Reading an antibody interface with a YCII-related protein

The starting design is an antibody Fv modelled against a YCII-related domain-containing protein from Bacillales. Loops from its heavy chain (HC) and light chain (LC) rest on the target's helices and on neighboring loops and strands. All structures and binding effects here come from computation, not from measurement.

Target sequence: MEQLEFLAIGKAKRENWLATMTPEEKAIMGKHLEYVRQMYAEGKVVLSGPCLDGAYGIIIYKAESAEDAQKFFENDPAVQTGVMDVELHPFKVGVMEGR

Starting design: VH: EVQLVQSGAEVKKPGESLKISCKGSGYDSPIFNIGWVRQMPGKGLEWMGMILHVDSTTRYSPSFQGQVTISADKSITTAYLQWSSLKASDTAMYYCARVVLPAESGFEFPWGQGTLVTVSS VL: DIVMTQTPLSSPVTLGQPASISCRSSQSLVQLVGNNYLSWLQQRPGQPPRLLIYKASNRASGVPDRFSGSGAGTDFTLKISRVEAEDVGVYYCMQLLNRQGTFGGGTKVEIK

Backbone model:
């Protein structure tokens, strides 16, 4: 049961998005953060975080299959609402501190 | 349970304006992306366009770009389809459907019951 | 626009016999990590459409197992293993890539 890794990317759809988020966008991002924390608690996330300049955020998922990773990605409220422009890629962690 | 309820049937004359609605209920989630579909009498389904509730961005099918306006009212979980000047060829059944991105499940949840629009002189 | 071509246009069938409907897209419907984003809808007479199959082969909730979807890339098939009277209606394939939907032309299934 080897684990595969996948990179999810969420990009802002407009300039200054972090500074100009509407209350509704902030609520969706709150649900997104809840989802990521839950997935991490379930052992399905290697790491996650935003670019501090607002360029994008990432999640590195681990899953037994591409189909499972796709399900994890699709269940994210940020993906489902279209609040960000999103991508999912097969990925391989090459170097990681503490490994 | 998620439901989509559309406004009632309309009988109009050419040149008149019209705005029909699609109201969502039963949502625990902020996902209210709505696609609009036309079905002319005896014909198949045609995609008109969709709106994302979160930022009101729209994407129209090319043949409907400039022919209709899709909009939403965030405060009442309602999407609209609107004509500024109806034509007899706009006579059709109009459906709304909830869209969950990515594109895979565009009609995964219920469709509205349909709004019949009849345009005749 | 992605063009969706359905065959046949009409499928008269004897009760209890199979029906098979083909859908071909002008572009591959494989997206992200290999999912085929093709849906099948059923529209019974006088009713709104309803979802039968999503991601080419997954049955929606409440859909009988006599309905099955298959295919990949550009070629997809909906099968009804044993047609029942309630299966009369028009069936559509559909895709929604890039928020730009298109439907196949529809296939009318009717009892001989």
């Amino acid at each position: 049961m080897e684990q595969l890794e996948f990179l999810a990317i969420g990009k802002a759809k407009r300039e200054n998005w972090l500074a100009t988020m509407t209350p509704e966008e902030k609520a969706i991002m709150g649900k997104h953060l809840e989802y990521v924390r839950q997935m991490y608690a379930e052992g399905k996330v290697v790491l996650s975080g935003p670019c501090l300049d607002g360029a994008y955020g990432i999640i590195i998922y681990k899953a037994e299959s591409a189909e499972d990773a796709q399900k994890f990605f699709e269940n994210d409220p940020a993906v489902q609402t279209g609040v960000m422009d999103v991508e999912l890629h097969p990925f391989k962690v090459g170097v990681m501190e503490g490994r | 349970e998620v439901q989509l309820v559309q406004s009632g049937a309309e009988v109009k004359k050419p040149g008149e304006s019209l705005k029909i609605s699609c109201k969502g209920s039963g949502y625990d989630s902020p996902i209210f992306n709505i696609g609009w579909v036309r079905q002319m009498p005896g014909k198949g389904l045609e995609w008109m366009g969709m709106i994302l509730h979160v930022d009101s961005t729209t994407r129209y099918s090319p043949s409907f770009q400039g022919q209709v306006t899709i909009s939403a009212d965030k405060s009442i979980t309602t999407a609209y389809l609107q004509w500024s000047s109806l034509k007899a060829s706009d006579t059709a059944m109009y459906y709304c459907a909830r869209v969950v991105l990515p594109a895979e499940s565009g009609f995964e949840f219920p469709w509205g019951q349909g709004t019949l629009v009849t345009v005749s002189s | 626009d992605i063009v969706m071509t359905q065959t046949p246009l009409s499928s008269p069938v004897t009760l209890g016999q199979p029906a098979s409907i083909s859908c071909r897209s002008s572009q591959s419907l494989v997206q992200l990590v290999g999912n085929n984003y093709l849906s099948w809808l059923q529209q019974r007479p006088g009713q709104p459409p309803r979802l039968l199959i999503y991601k080419a082969s997954n049955r929606a909730s409440g859909v009988p197992d006599r309905f099955s979807g298959s295919g990949a890339g550009t070629d997809f098939t909906l099968k009804i293993s044993r047609v029942e009277a309630e299966d009369v209606g028009v069936y559509y394939c559909m895709q929604l890539l890039n928020r730009q939907g298109t439907f196949g032309g529809g296939t009318k299934v009717e009892i001989k």

Numbering runs sequentially along each chain. Target Gln80 is surrounded by HC Ile31, Val100 and Leu101, and its backbone forms hydrogen bonds with HC Asn33 and Leu101. HC Pro30 and Val54 lie against target Ile28, while HC Asp55 pairs with target Lys13. LC Tyr37 and Lys55 meet target Glu74, and LC Val33 nestles against target Phe6, Ala66, Gln70 and Leu88. Each mutant is built on, and compared with, the best design so far.

HC Pro102, in CDR-H3, rests against target Glu74. What happens when P102E puts a glutamate there?

Result: The mutant underperforms badly in silico, and its pose is uncertain. Repulsion from target Glu74 is one plausible cause, and the loss of the proline ring, which restricts the loop's backbone, is another.

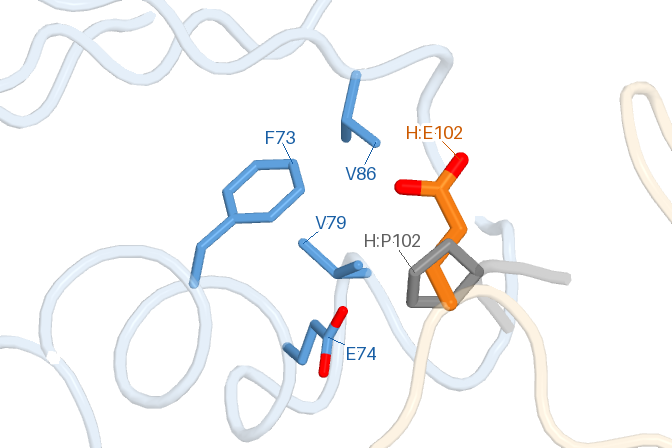
HC P102E is shown near target Phe73, Glu74 and Val79, with the old side chain gray, the new one orange and target residues blue. Throughout, dashed lines are the polar contacts of just the one model drawn; only those that persist from model to model count as bonds in the text.

HC Leu52, in CDR-H2, lies on target Gly82. How does the longer, charged side chain of L52R fare?

Result: The substitution is computed to be strongly unfavorable, with no reliable placement of the antibody. Glycine lets a neighbor come right up to the backbone, where arginine may find neither room nor a partner for its charge.

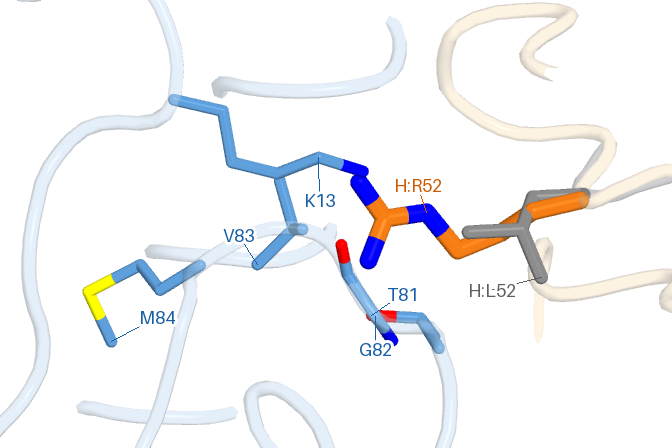
HC L52R is laid onto the earlier design's pose, beside target Lys13, Gly82 and Val83.

HC Pro102 touches an acidic residue, target Glu74. What does a positive charge do here, in P102K?

Result: This is expected to reduce affinity, and no dependable pose emerges. Since both charges do worse than proline, the ring's shape or rigidity probably matters more than electrostatics.

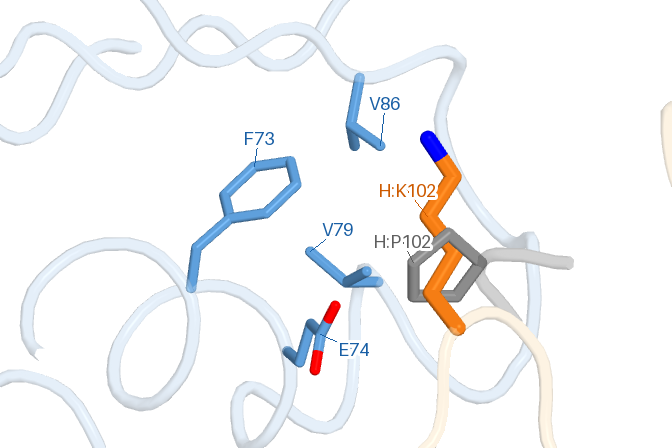
HC P102K is shown with target Phe73, Glu74 and Val79.

HC Val100, in CDR-H3, presses against target Gln80. What follows when V100H replaces it with a polar ring?

Result: Predicted affinity falls sharply. The model cannot place the mutant with confidence, so we can only infer that histidine fits poorly where the compact valine sat.

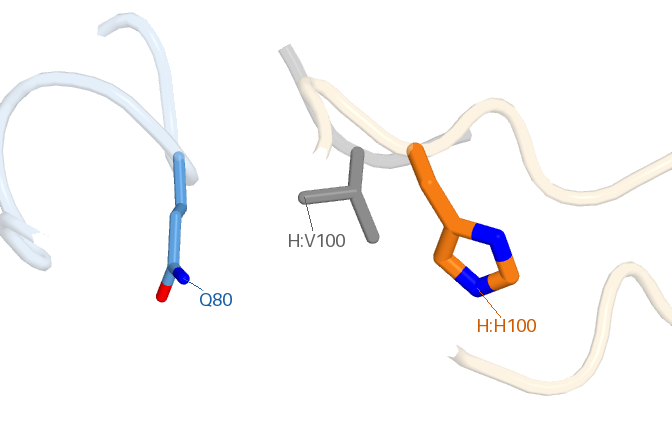
HC V100H is shown beside target Gln80.

HC Asn33, in CDR-H1, hydrogen-bonds to the backbone of target Gln80. How does the similarly shaped aspartate of N33D compare?

Result: It underperforms by a wide margin in silico and leaves the binding mode unresolved. Asparagine's amide can donate a hydrogen bond to a backbone carbonyl, whereas charged aspartate cannot, which may explain the loss.

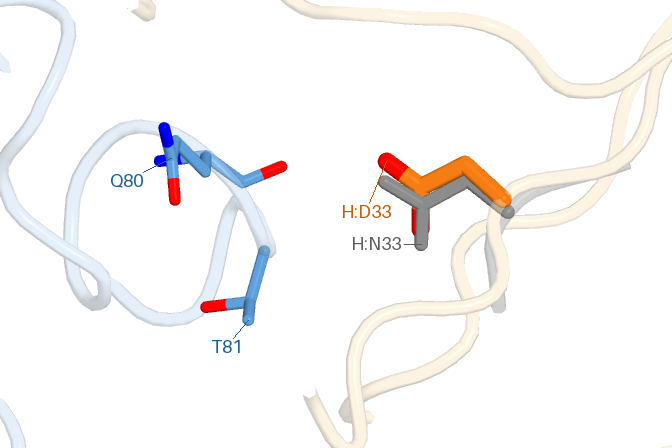
HC N33D is laid onto the earlier design's pose, next to target Gln80 and Thr81.

LC Leu32, in CDR-L1, only grazes target Gln70, Phe73 and Leu88. What does proline do in its place, in L32P?

Result: The substitution is computed to be favorable, and this mutant becomes the best design so far. LC Pro32 rests on target His89. Its neighbor LC Val33 also reaches His89 while leaving target Ala66, and HC Pro102 gains contact with target Val79. Proline may hold the loop in a shape that suits the strand carrying His89.

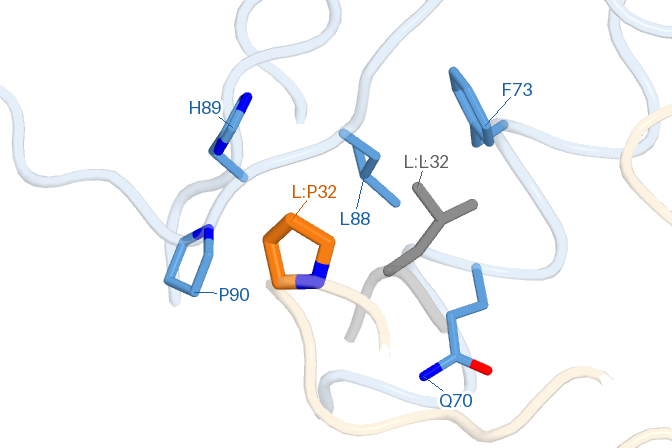
LC L32P is shown with target Gln70, Phe73, Leu88 and His89.

HC Leu101, in CDR-H3, lies against target Gln80, and their backbones share a hydrogen bond. What is the effect of L101M?

Result: Methionine is expected to reduce affinity, so leucine stays. HC Met101 keeps these interactions and adds contact with target Gly82, and HC Asp55 is no longer close to the like-charged target Glu25. However, LC Tyr37 loses its hydrogen bond to target Glu74, and HC Lys74 loses contact with target Glu24. A small shift across the interface may cost more than the local gain is worth.

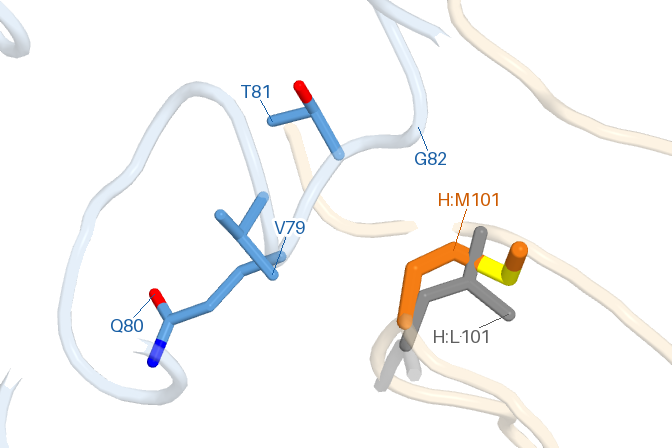
HC L101M is shown with target Val79, Gln80, Thr81 and Gly82.

Within CDR-H3, HC Leu101 holds target Gln80 and HC Ser105 touches target Glu74. What if L101I and S105F are made together?

Result: The pair is computed to be highly unfavorable, and the complex has no trustworthy pose. Isoleucine's branch near the backbone could disturb the loop, or phenylalanine could be too large for the serine's space. This mutant cannot separate the two effects.

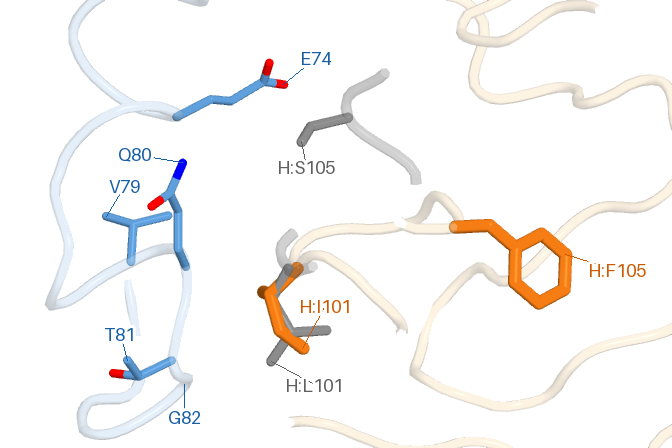
HC L101I and S105F are shown with target Glu74, Val79, Gln80 and Gly82.

HC Val100 still sits against target Gln80. How does tyrosine serve there, in V100Y?

Result: This mutant falls far behind the best design so far in silico, with its placement in doubt. Histidine and tyrosine both bring rings larger than valine, which suggests that space here is limited.

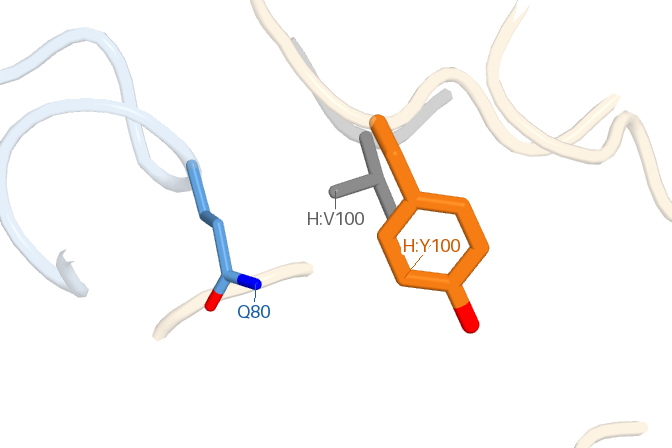
HC V100Y is shown beside target Gln80.

HC Thr57, in CDR-H2, just brushes target Lys13, and LC Asn58, in CDR-L2, has no consistent contact with the target. What comes of combining HC T57D with LC N58Y?

Result: Together they are expected to enhance affinity greatly, and both are carried forward alongside LC L32P. HC Asp57 lies against target Lys13 and forms a salt bridge with it. LC Tyr58 reaches target Glu67, adding packing and a hydrogen bond. A complementary charge and a longer hydrogen bond donor could each help, but neither is tested alone, so the gain belongs to the pair.

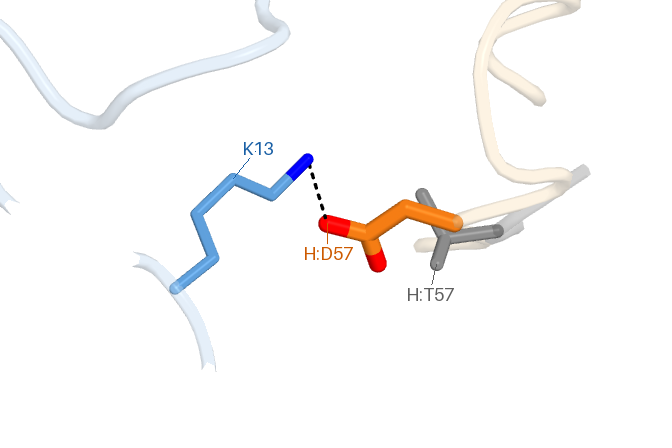
HC T57D is shown beside target Lys13.

HC Asp55, in CDR-H2, forms a salt bridge with target Lys13 but also sits near the negative charge of target Glu25. Which way does D55F tip the balance?

Result: The computed effect is strongly unfavorable, and the antibody's position becomes uncertain. Phenylalanine would remove the repulsion, but it cannot form the salt bridge, and its nonpolar bulk probably suits these charged surroundings poorly.

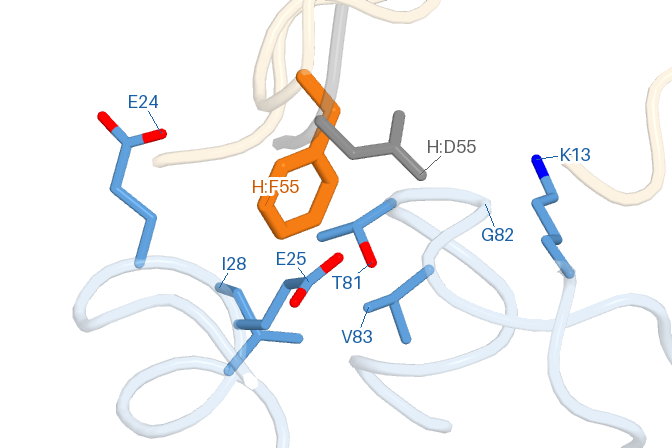
HC D55F is shown with target Lys13, Glu25, Ile28 and Val83.

Suppose HC Asp55, close to both target Lys13 and Glu25, keeps its size and loses its charge. How does D55N fare?

Result: It underperforms in silico, though less severely than D55F. HC Asn55 rests against target Glu25 but has no salt bridge to target Lys13, and HC Asp57 loses its packing against that lysine. The attraction to Lys13 appears to outweigh the repulsion from Glu25.

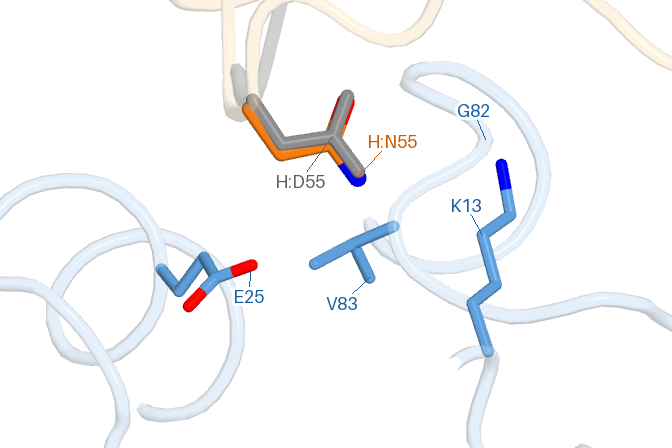
HC D55N is shown with target Lys13, Glu25, Gly82 and Val83.

In the best design so far, HC Pro102 touches both target Glu74 and Val79. What does P102K do in this setting?

Result: A large drop in affinity is predicted. HC Lys102 touches target Glu74 without forming a salt bridge, and the Val79 contact is gone. HC Val100 loses its packing on target Gln80, HC Leu101 loses its backbone hydrogen bond to that residue, and HC Ser105 leaves target Glu74. LC Tyr37 gains a hydrogen bond to target Gln70, apparently too little to compensate. Proline seems to organize CDR-H3 for its neighbors, which would fit every substitution tried here.

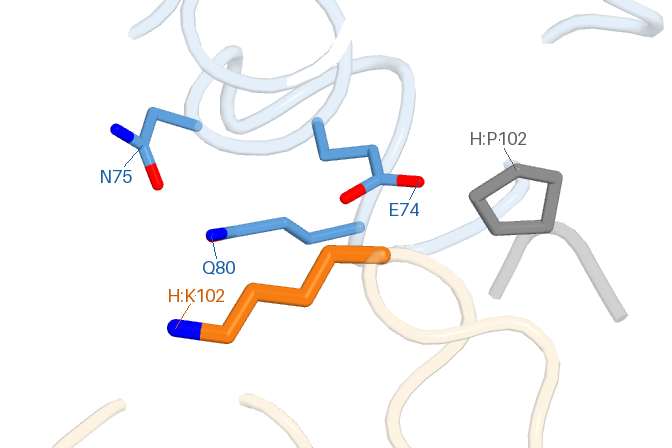
HC P102K is shown with the old binder laid onto the new pose, near target Glu74, Asn75 and Gln80.

Tyrosine offers a ring tipped with a hydroxyl. What happens when D55Y puts it in place of HC Asp55, the partner of target Lys13 and neighbor of target Glu25?

Result: The mutant underperforms heavily in silico, and its contacts cannot be assigned reliably. Every replacement tried here removes the charge, and the aromatic ones do worst, suggesting that bulk adds a further penalty.

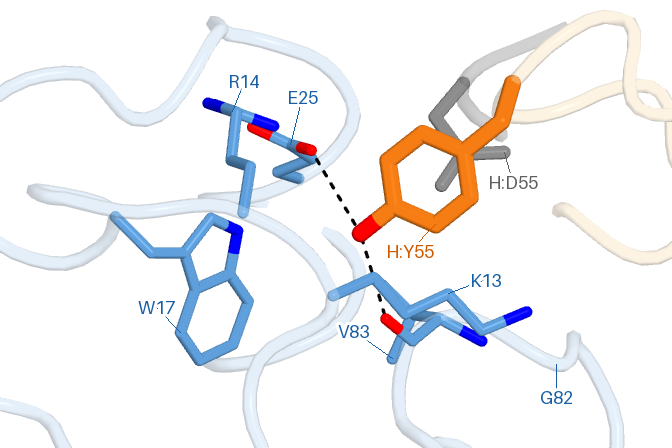
HC D55Y is shown with target Lys13, Arg14, Trp17 and Glu25.

HC Ile31, in CDR-H1, leans on target Gln80. How does that polar residue take to an aspartate neighbor, in I31D?

Result: The substitution is expected to reduce affinity substantially. HC Asp31 makes only glancing contact with target Gln80 and Thr81. Gln80 also loses the packing of HC Val100 and the backbone hydrogen bond of HC Leu101, while HC Val54 parts from target Glu25. Isoleucine's nonpolar surface probably helps seat the surrounding loops.

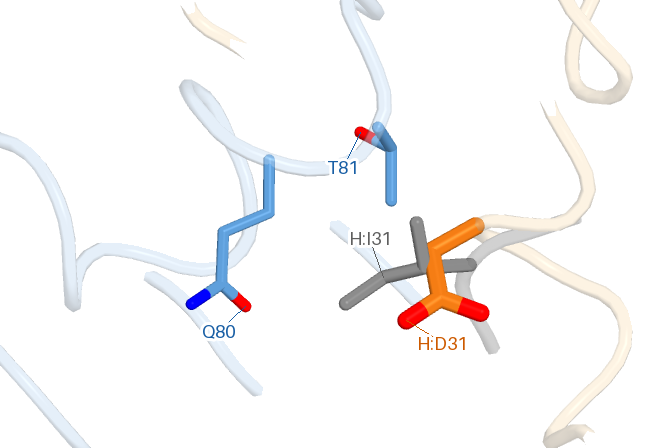
HC I31D is shown beside target Gln80 and Thr81.

HC Asp57 forms a salt bridge with target Lys13, while HC Phe107, in CDR-H3, skims target Glu74, Asn75 and Gln80. What do D57R and F107W do together?

Result: They are computed to be very unfavorable, and no convincing pose is found. Arginine would turn an attraction to target Lys13 into a repulsion, and tryptophan might crowd CDR-H3, but their separate shares are unknown.

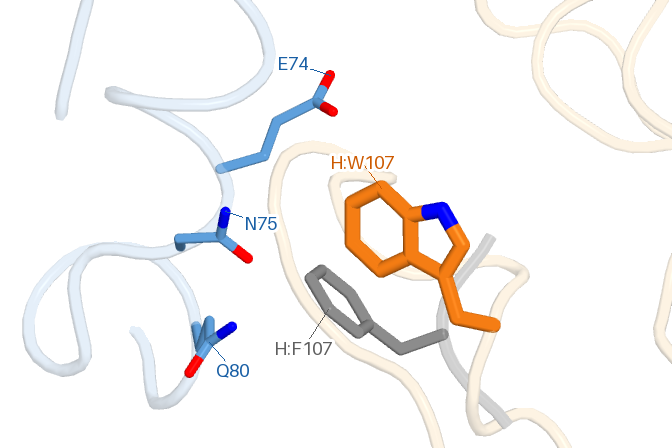
HC F107W is laid onto the earlier design's pose, near target Glu74, Asn75 and Gln80.

The best design overall carries LC L32P, HC T57D and LC N58Y. It far outperforms the starting design in silico, and its interface is predicted with confidence.

Final design: VH: EVQLVQSGAEVKKPGESLKISCKGSGYDSPIFNIGWVRQMPGKGLEWMGMILHVDSDTRYSPSFQGQVTISADKSITTAYLQWSSLKASDTAMYYCARVVLPAESGFEFPWGQGTLVTVSS VL: DIVMTQTPLSSPVTLGQPASISCRSSQSLVQPVGNNYLSWLQQRPGQPPRLLIYKASYRASGVPDRFSGSGAGTDFTLKISRVEAEDVGVYYCMQLLNRQGTFGGGTKVEIK

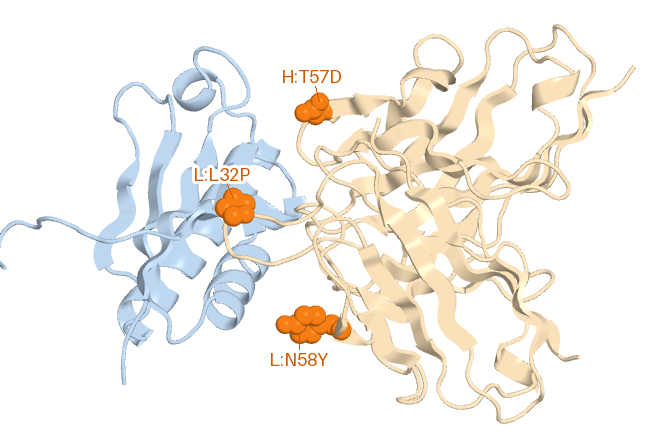
The whole final complex is shown with the target pale blue, the binder pale orange and the side chains that differ from the start as orange spheres.

What, then, does this target want from a binder? The predictions favor a close, largely nonpolar fit around target Gln80 and Gly82, supplied by HC Ile31, Leu52, Val100 and Leu101. They favor hydrogen bonds to the Gln80 backbone from a neutral amide at HC position 33 and from the backbone of HC Leu101, with proline at HC position 102 against target Glu74 and Val79. Near target Lys13, they prefer small acidic side chains at HC positions 55 and 57.

On the light chain, the preferred model places LC Pro32 and Val33 against target His89, LC Tyr37 and Lys55 against target Glu74, and LC Tyr58 against target Glu67, although the support for Tyr58 is shared with HC Asp57. The predictions argue against rings at HC positions 55 and 100, removing the charge at HC position 55, methionine at HC position 101, and the charged replacements tried at HC positions 31, 33, 52 and 102.